Biochemist: The target is an OmpA family protein from Sphingopyxis, possibly a single domain: MLESEGFVETGPAWELTISERLLFPVDESALKPDQQERIARLARNLLSVDTLTARVEGHTDSTGTSAYNQALSQARAHAVATPMQANGMRFNPEQIVGRGEAFPLSSNDTAEGRQDNRRVVVIVAPE

The starting minibinder is: MNIYQELADENLVAYLFIYKKLQKIRNAVKGSDPELAKKADEAMKSLTKAMKPIMKELQKKAKQ

Computed backbone of the complex, before any changes:
């Protein structure tokens, strides 16, 4: 099962998609300082409206091996989830997921499409 | 961080707050006042429908 039993989408789930370019310095999986601050604030604000958890998914484009992309996407999902956890949100391990290149948002045949595919998605829903 | 990133984050939080309040109303009254429960449910659907295109545009602009 790809989703955690403890996080079930009920009502309309929302996806906050954050491009790799905004989150990470080139070729890194550590967050830029302004994005670490943004995500910490987002976590505190989500908690203030009784949103206690989320699903965090990392995604890559199709360049590189599947094994490399899986590992990179997992590391980047964890990098986003870490400040959320530090600010009080709680995650089961299944809620922090690398998807590698398996779920493209756009065509991998163009540079723009590949840039769209390199992202982390934060998925939240009402209770 | 550009303004669209902040707006997207703020709108997500505001949406969740309003949706959860409507859901609380619907759940609290659905046994005793089904017409009010139906109005609350319709309001939740209208909120989602109105805000989805706005959120999509905010996220598109945030990555520029």
């Amino acid at each position: 099962m790809l989703e955690s039993e403890g996080f079930v989408e009920t009502g309309p789930a929302w996806e906050l998609t954050i491009s790799e370019r905004l989150l990470f310095p080139v070729d890194e999986s550590a967050l830029k300082p302004d994005q670490q601050e943004r995500i910490a604030r987002l976590a505190r604000n989500l908690l203030s409206v009784d949103t206690l958890t989320a699903r965090v998914e990392g995604h890559t484009d199709s360049t590189g091996t599947s094994a490399y992309n899986q590992a990179l996407s997992q590391a980047r999902a964890h990098a986003v989830a870490t400040p959320m956890q530090a600010n009080g949100m709680r995650f089961n391990p299944e809620q922090i997921v690398g998807r590698g290149e398996a779920f493209p948002l756009s065509s991998n045949d163009t540079a723009e499409g590949r840039q769209d595919n390199r992202r982390v998605v934060v998925i939240v829903a009402p209770e | 961080m550009n303004i669209y990133q902040e707006l997207a984050d703020e709108n997500l939080v505001a949406y969740l707050f309003i949706y959860k309040k409507l859901q609380k109303i619907r759940n609290a009254v659905k046994g005793s006042d089904p017409e009010l429960a139906k109005k609350a449910d319709e309001a939740m659907k209208s909120l989602t429908k109105a805000m989805k295109p706005i959120m999509k545009e905010l996220q598109k602009k945030a990555k520029q």

Where does it sit?

Structural biologist: Its two helices cover a site running from the target's helical R38, L42 and V49, across strand residues W14, L16 and V124, to P126 in a loop. Structures and binding effects alike are predictions from modelled interfaces, not measurements.

Biochemist: The first trial makes V13W and K20L in the binder. V13 rests against target N45 and V49; K20 lies on P126 and hydrogen-bonds to T51 and the D50 backbone. What happens?

Structural biologist: Predicted affinity falls sharply, and the model finds no convincing placement. Tryptophan may be too bulky, and leucine cannot make lysine's side-chain hydrogen bonds.

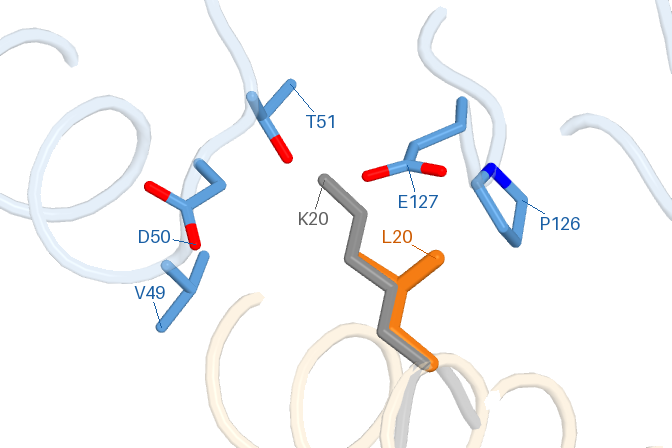
K20L laid onto the earlier pose near target D50, T51 and P126, with the old side chain gray, the new orange and target residues blue. Each close-up shows one of several predicted models, with close polar atoms joined by dashes; some don't hold up in repeat predictions, and the text doesn't count them.

Biochemist: What about Y15A with Y19P? Y15 stacks against and hydrogen-bonds to target W14; Y19 covers P12 and P126.

Structural biologist: A predicted loss. A15 keeps contact with W14 without the bond, and P19 only grazes P126. Shedding two rings probably costs packing, and proline may strain the helix.

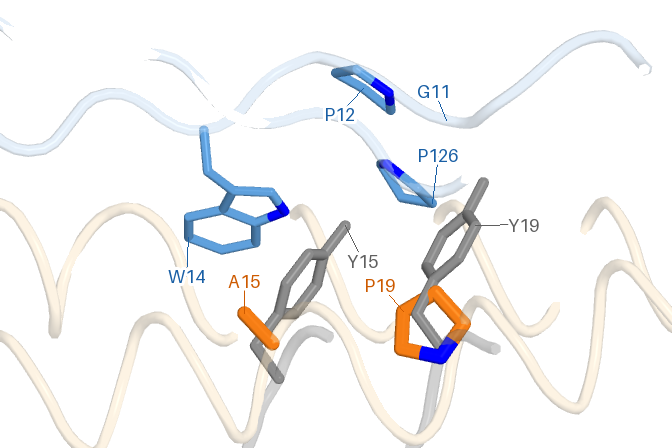
Y19P and Y15A beside target P12, W14 and P126.

Biochemist: Next, Q5E and D9E. Q5 touches target L22 and hydrogen-bonds to Q35 and R38; D9 touches L42 and salt-bridges to R38.

Structural biologist: They are predicted to destabilize the complex. E9 keeps the bridge and reaches target L16, but E5 hardly meets the target. The longer acid at 9 may shift the helix.

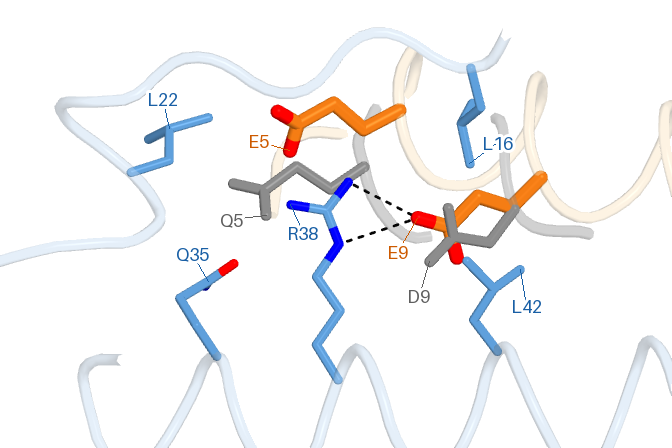
D9E and Q5E near target L22, R38 and L42.

Biochemist: Suppose that Q5 becomes arginine, Q5R, alongside T48I, where threonine skims target P12 and W14?

Structural biologist: That design is less likely to bind, by the model. I48 gains packing on P12, but R5 retains only L22. A positive charge plausibly sits badly beside target R38.

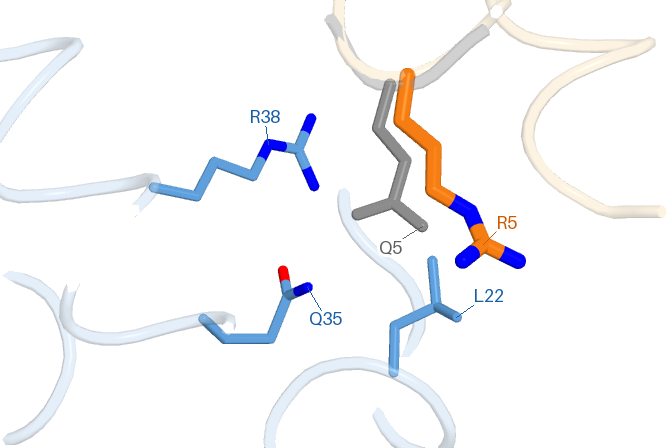
Q5R with target L22, Q35 and R38.

Biochemist: And K20H with A62M? K20 bonds to target D50 and T51; A62 just brushes L22.

Structural biologist: The pair is predicted to be damaging. H20 trades those bonds for one to the V49 backbone, and M62 makes only glancing contacts. Histidine may lack lysine's reach.

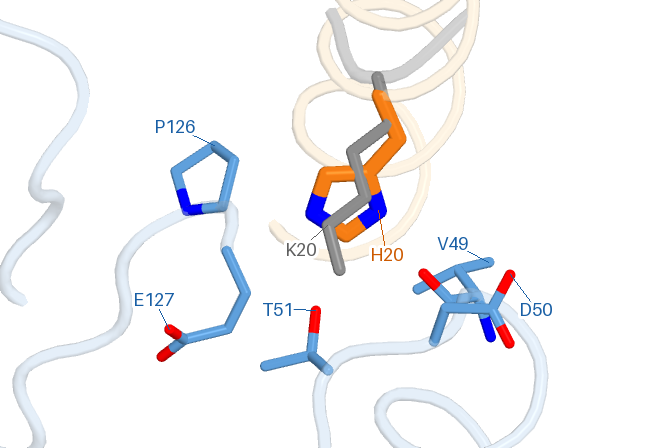
K20H among target V49, D50, T51 and P126.

Biochemist: Then Y15W and Q23M, changing the tyrosine on target W14 and a glutamine that scarcely reaches P126 and E127?

Structural biologist: Predicted affinity rises, making this the best design so far. W15 lies against W14 without the hydrogen bond, while M23 settles onto P126 and E127. Added nonpolar packing could explain it, from either mutation.

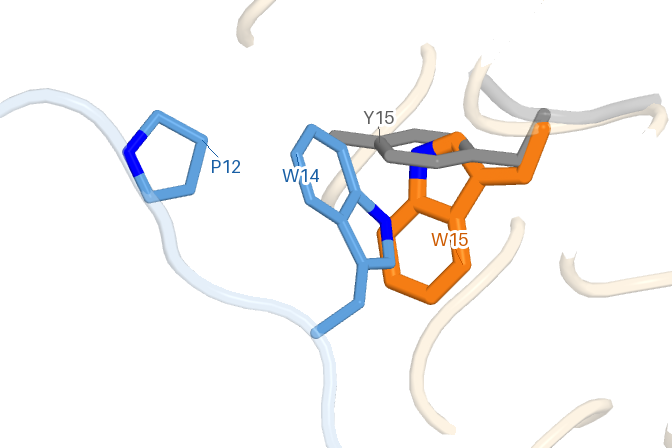
Y15W beside target P12 and W14.

Biochemist: On that design, how do Q5D and K20H fare? Q5 still bonds to target Q35 and R38; K20 now bonds to the D50 and P126 backbones.

Structural biologist: A large predicted loss. D5 barely reaches L22 and R38, and H20 again bonds to the V49 backbone instead. Both side chains may be too short for the original partners.

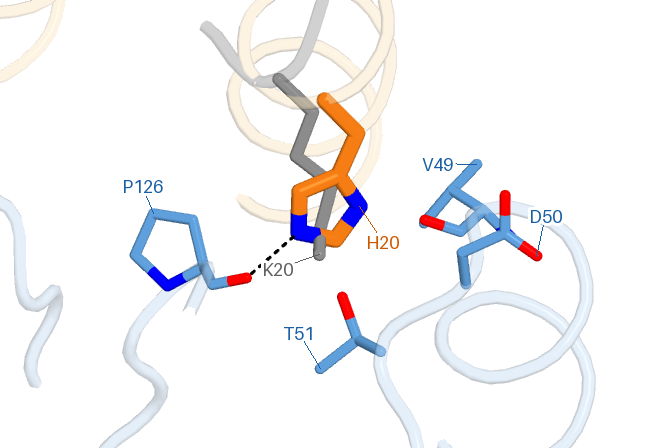
K20H near target V49, D50, T51 and P126.

Biochemist: What if Q5E replaces that same glutamine, paired with N11Q, where asparagine has no lasting target contact?

Structural biologist: This is predicted to stabilize the complex, and both mutations carry forward. E5 keeps the Q35 bond and salt-bridges to R38, despite the target's acidic D34 nearby; Q11 only brushes W14. The bridge is a plausible cause, though Q5E's earlier pairing with D9E shows that context matters.

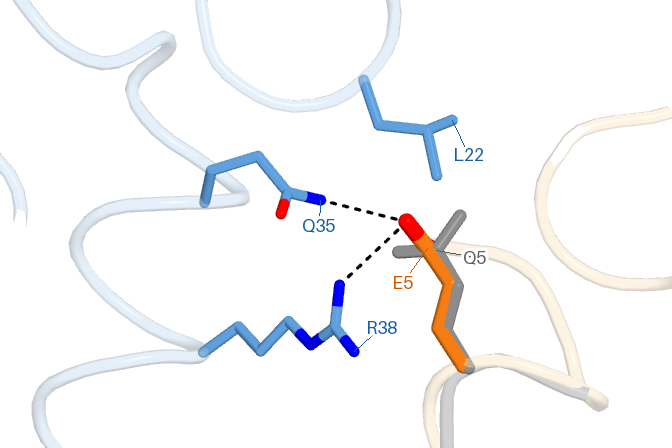
Q5E with target L22, Q35 and R38.

Biochemist: Now D9S and K20H, altering the salt bridge to target R38 and the lysine bonded to D50's backbone?

Structural biologist: Binding becomes far less likely, by the model, with no dependable pose. Serine cannot form a salt bridge, so polar anchors at both ends of the helix may be disturbed.

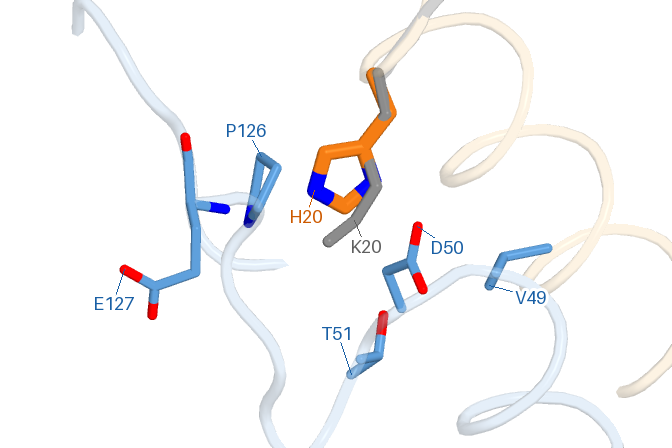
K20H near target D50, T51 and P126.

Biochemist: How about E5P with D9E? Both current residues salt-bridge to target R38.

Structural biologist: Predicted affinity drops. P5 makes only faint contact, and E9 touches R38 without bridging. Leaving that arginine without either charged partner is the likely cost.

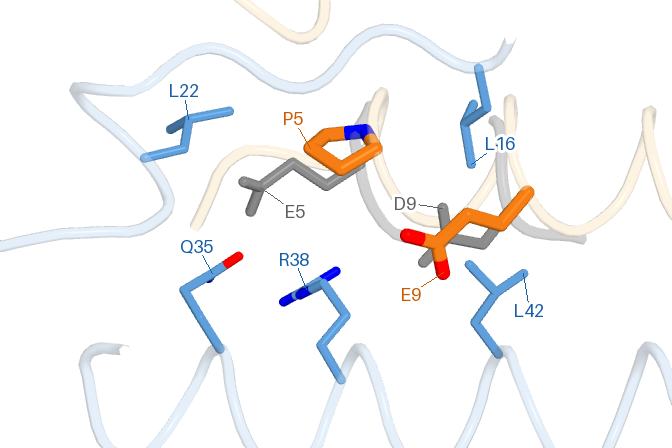
D9E and E5P around target Q35, R38 and L42.

Biochemist: And D9L with Y19K? D9 meets target R38 and L42, while Y19 covers P12 and P126.

Structural biologist: They are predicted to be severely damaging, and no reliable arrangement emerges. Leucine cannot balance arginine's charge, and lysine offers the prolines no ring; either could matter.

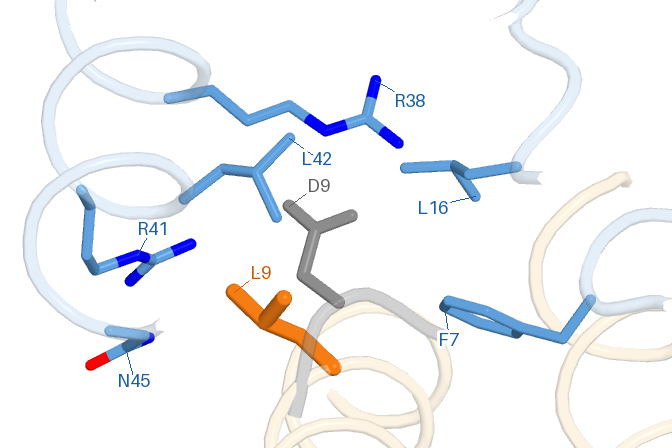
D9L near target R38, R41 and L42.

Biochemist: Next are L12F and L16K. Binder L12 contacts target W14 and V124; binder L16 contacts V124 and P126.

Structural biologist: A steep predicted loss. F12 touches more residues and K16 bonds to the A125 and P126 backbones, but binder K20 loses D50 and P126. Extra bulk and charge in this nonpolar patch may displace the helix.

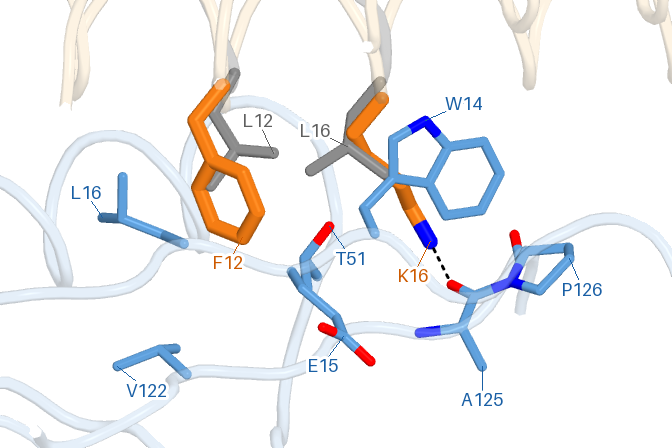
L16K and L12F near target W14, A125 and P126.

Biochemist: What of D9E with W15F, changing the aspartate on target R38 and L42 and the tryptophan on W14?

Structural biologist: The complex is predicted to be destabilized. F15 still meets W14 and E9 bridges to R38, but L42 contact goes, as does binder E5's bond to Q35. Every trial with D9E has fallen, suggesting aspartate's length fits better, though it never changes alone.

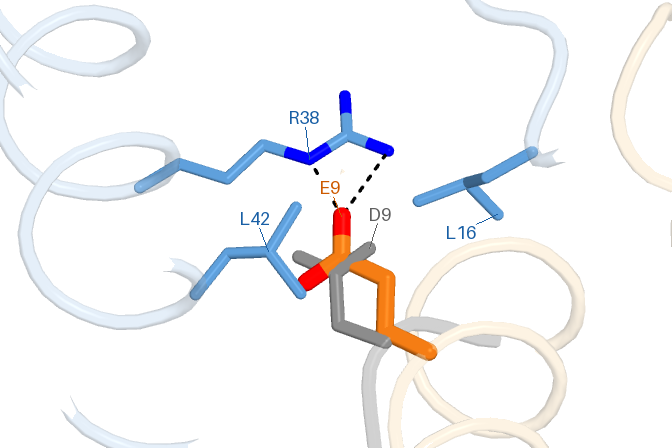
D9E with target L16, R38 and L42.

Biochemist: On the second helix, M44F and K63Q? M44 has no stable target contact; K63 salt-bridges to D116, and its backbone bonds to R21.

Structural biologist: Predicted affinity plunges. F44 reaches P12, but Q63 merely rests on S19, and binder K20 loses its D50 bond. The missing salt bridge may contribute, as may a shift caused by the new ring.

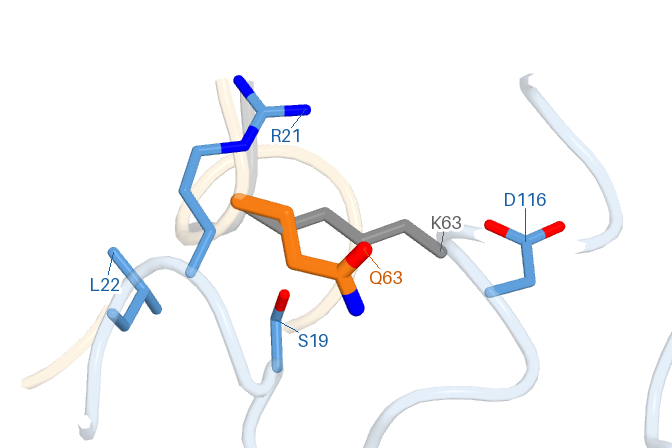
K63Q near target S19, R21 and D116.

Biochemist: Then L16F and F17W, replacing the binder's leucine on target V124 and P126 and its phenylalanine on V49?

Structural biologist: The model makes binding much less likely. W17 stays on V49 and F16 spreads wider, but binder L12 loses V124 and K20 loses P126. The larger rings probably crowd their neighbours.

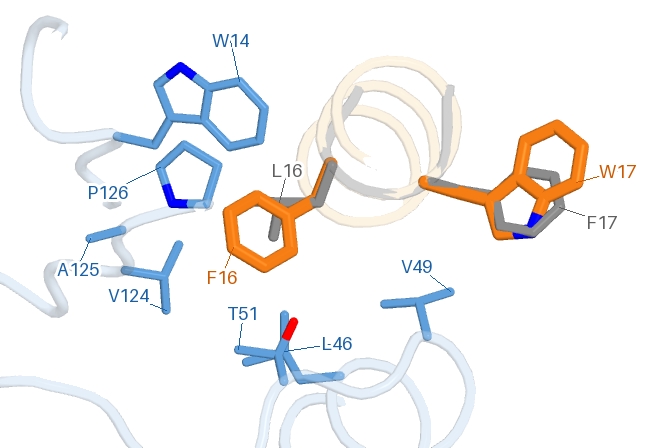
L16F and F17W by target V49, V124 and P126.

Biochemist: What about L16P at that same leucine, with M44A, whose methionine stays clear of the target?

Structural biologist: A major predicted loss. P16 touches W14 and V124 but gives up P126, while A44 remains uninvolved. A mid-helix proline likely distorts the binding face.

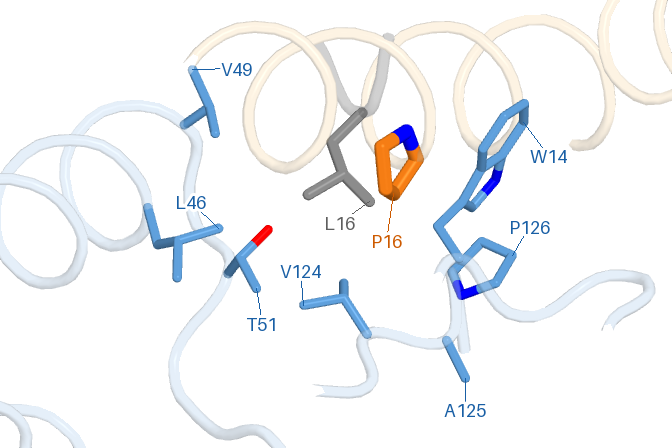
L16P near target W14, V124 and P126.

Biochemist: And L16P with M1Q? M1 lies against target R38, its backbone bonded to D34.

Structural biologist: That is predicted to destabilize the complex greatly, leaving no credible pose. Proline is the shared suspect, though M1Q may add harm.

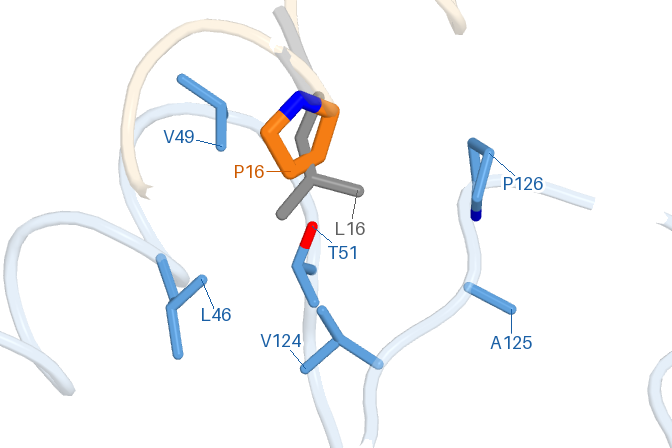
L16P laid onto the earlier pose near target V124 and P126.

Biochemist: How do F17K and M51H do? F17 sits on target V49, and M51 on W14.

Structural biologist: They are predicted to be advantageous, and both are kept. K17 and H51 retain those partners, while binder L47 now touches W14 and T48 hydrogen-bonds to it. A closer fit around W14 may help, and lysine's carbon chain seems sufficient for V49; neither mutation is isolated.

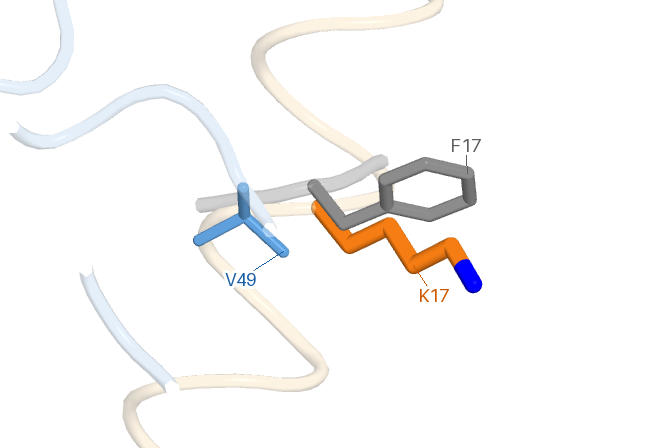
F17K beside target V49.

Biochemist: Which design is best overall?

Structural biologist: That one, combining Q5E, N11Q, Y15W, F17K, Q23M and M51H, with a confidently modelled interface and a large predicted gain over the start: MNIYEELADEQLVAWLKIYKKLMKIRNAVKGSDPELAKKADEAMKSLTKAHKPIMKELQKKAKQ

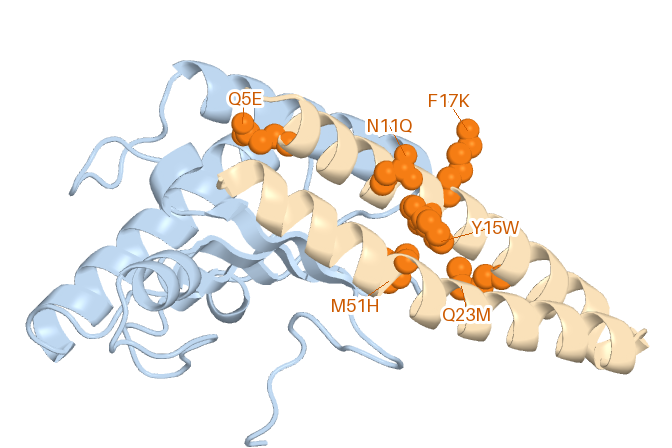
The final complex, target pale blue and binder pale orange, with side chains that differ from the start as orange spheres.

Biochemist: So what does this target want?

Structural biologist: The predictions favor acids facing target R38: glutamate at binder position 5 and aspartate at 9. In the middle, they favor modest nonpolar residues, binder L12, V13 and L16, with W15, Y19 and H51 gathered around target W14. Binder K20 supplies a long hydrogen-bond donor by the D50 and P126 loops, M23 packs against E127, and K63 pairs with D116.

They disfavor prolines in the first helix, added bulk at binder 12, 13 or 16, positive charge at 5 or 16, and replacing D9 or K20. Since mutations always come in pairs, each preference remains an inference.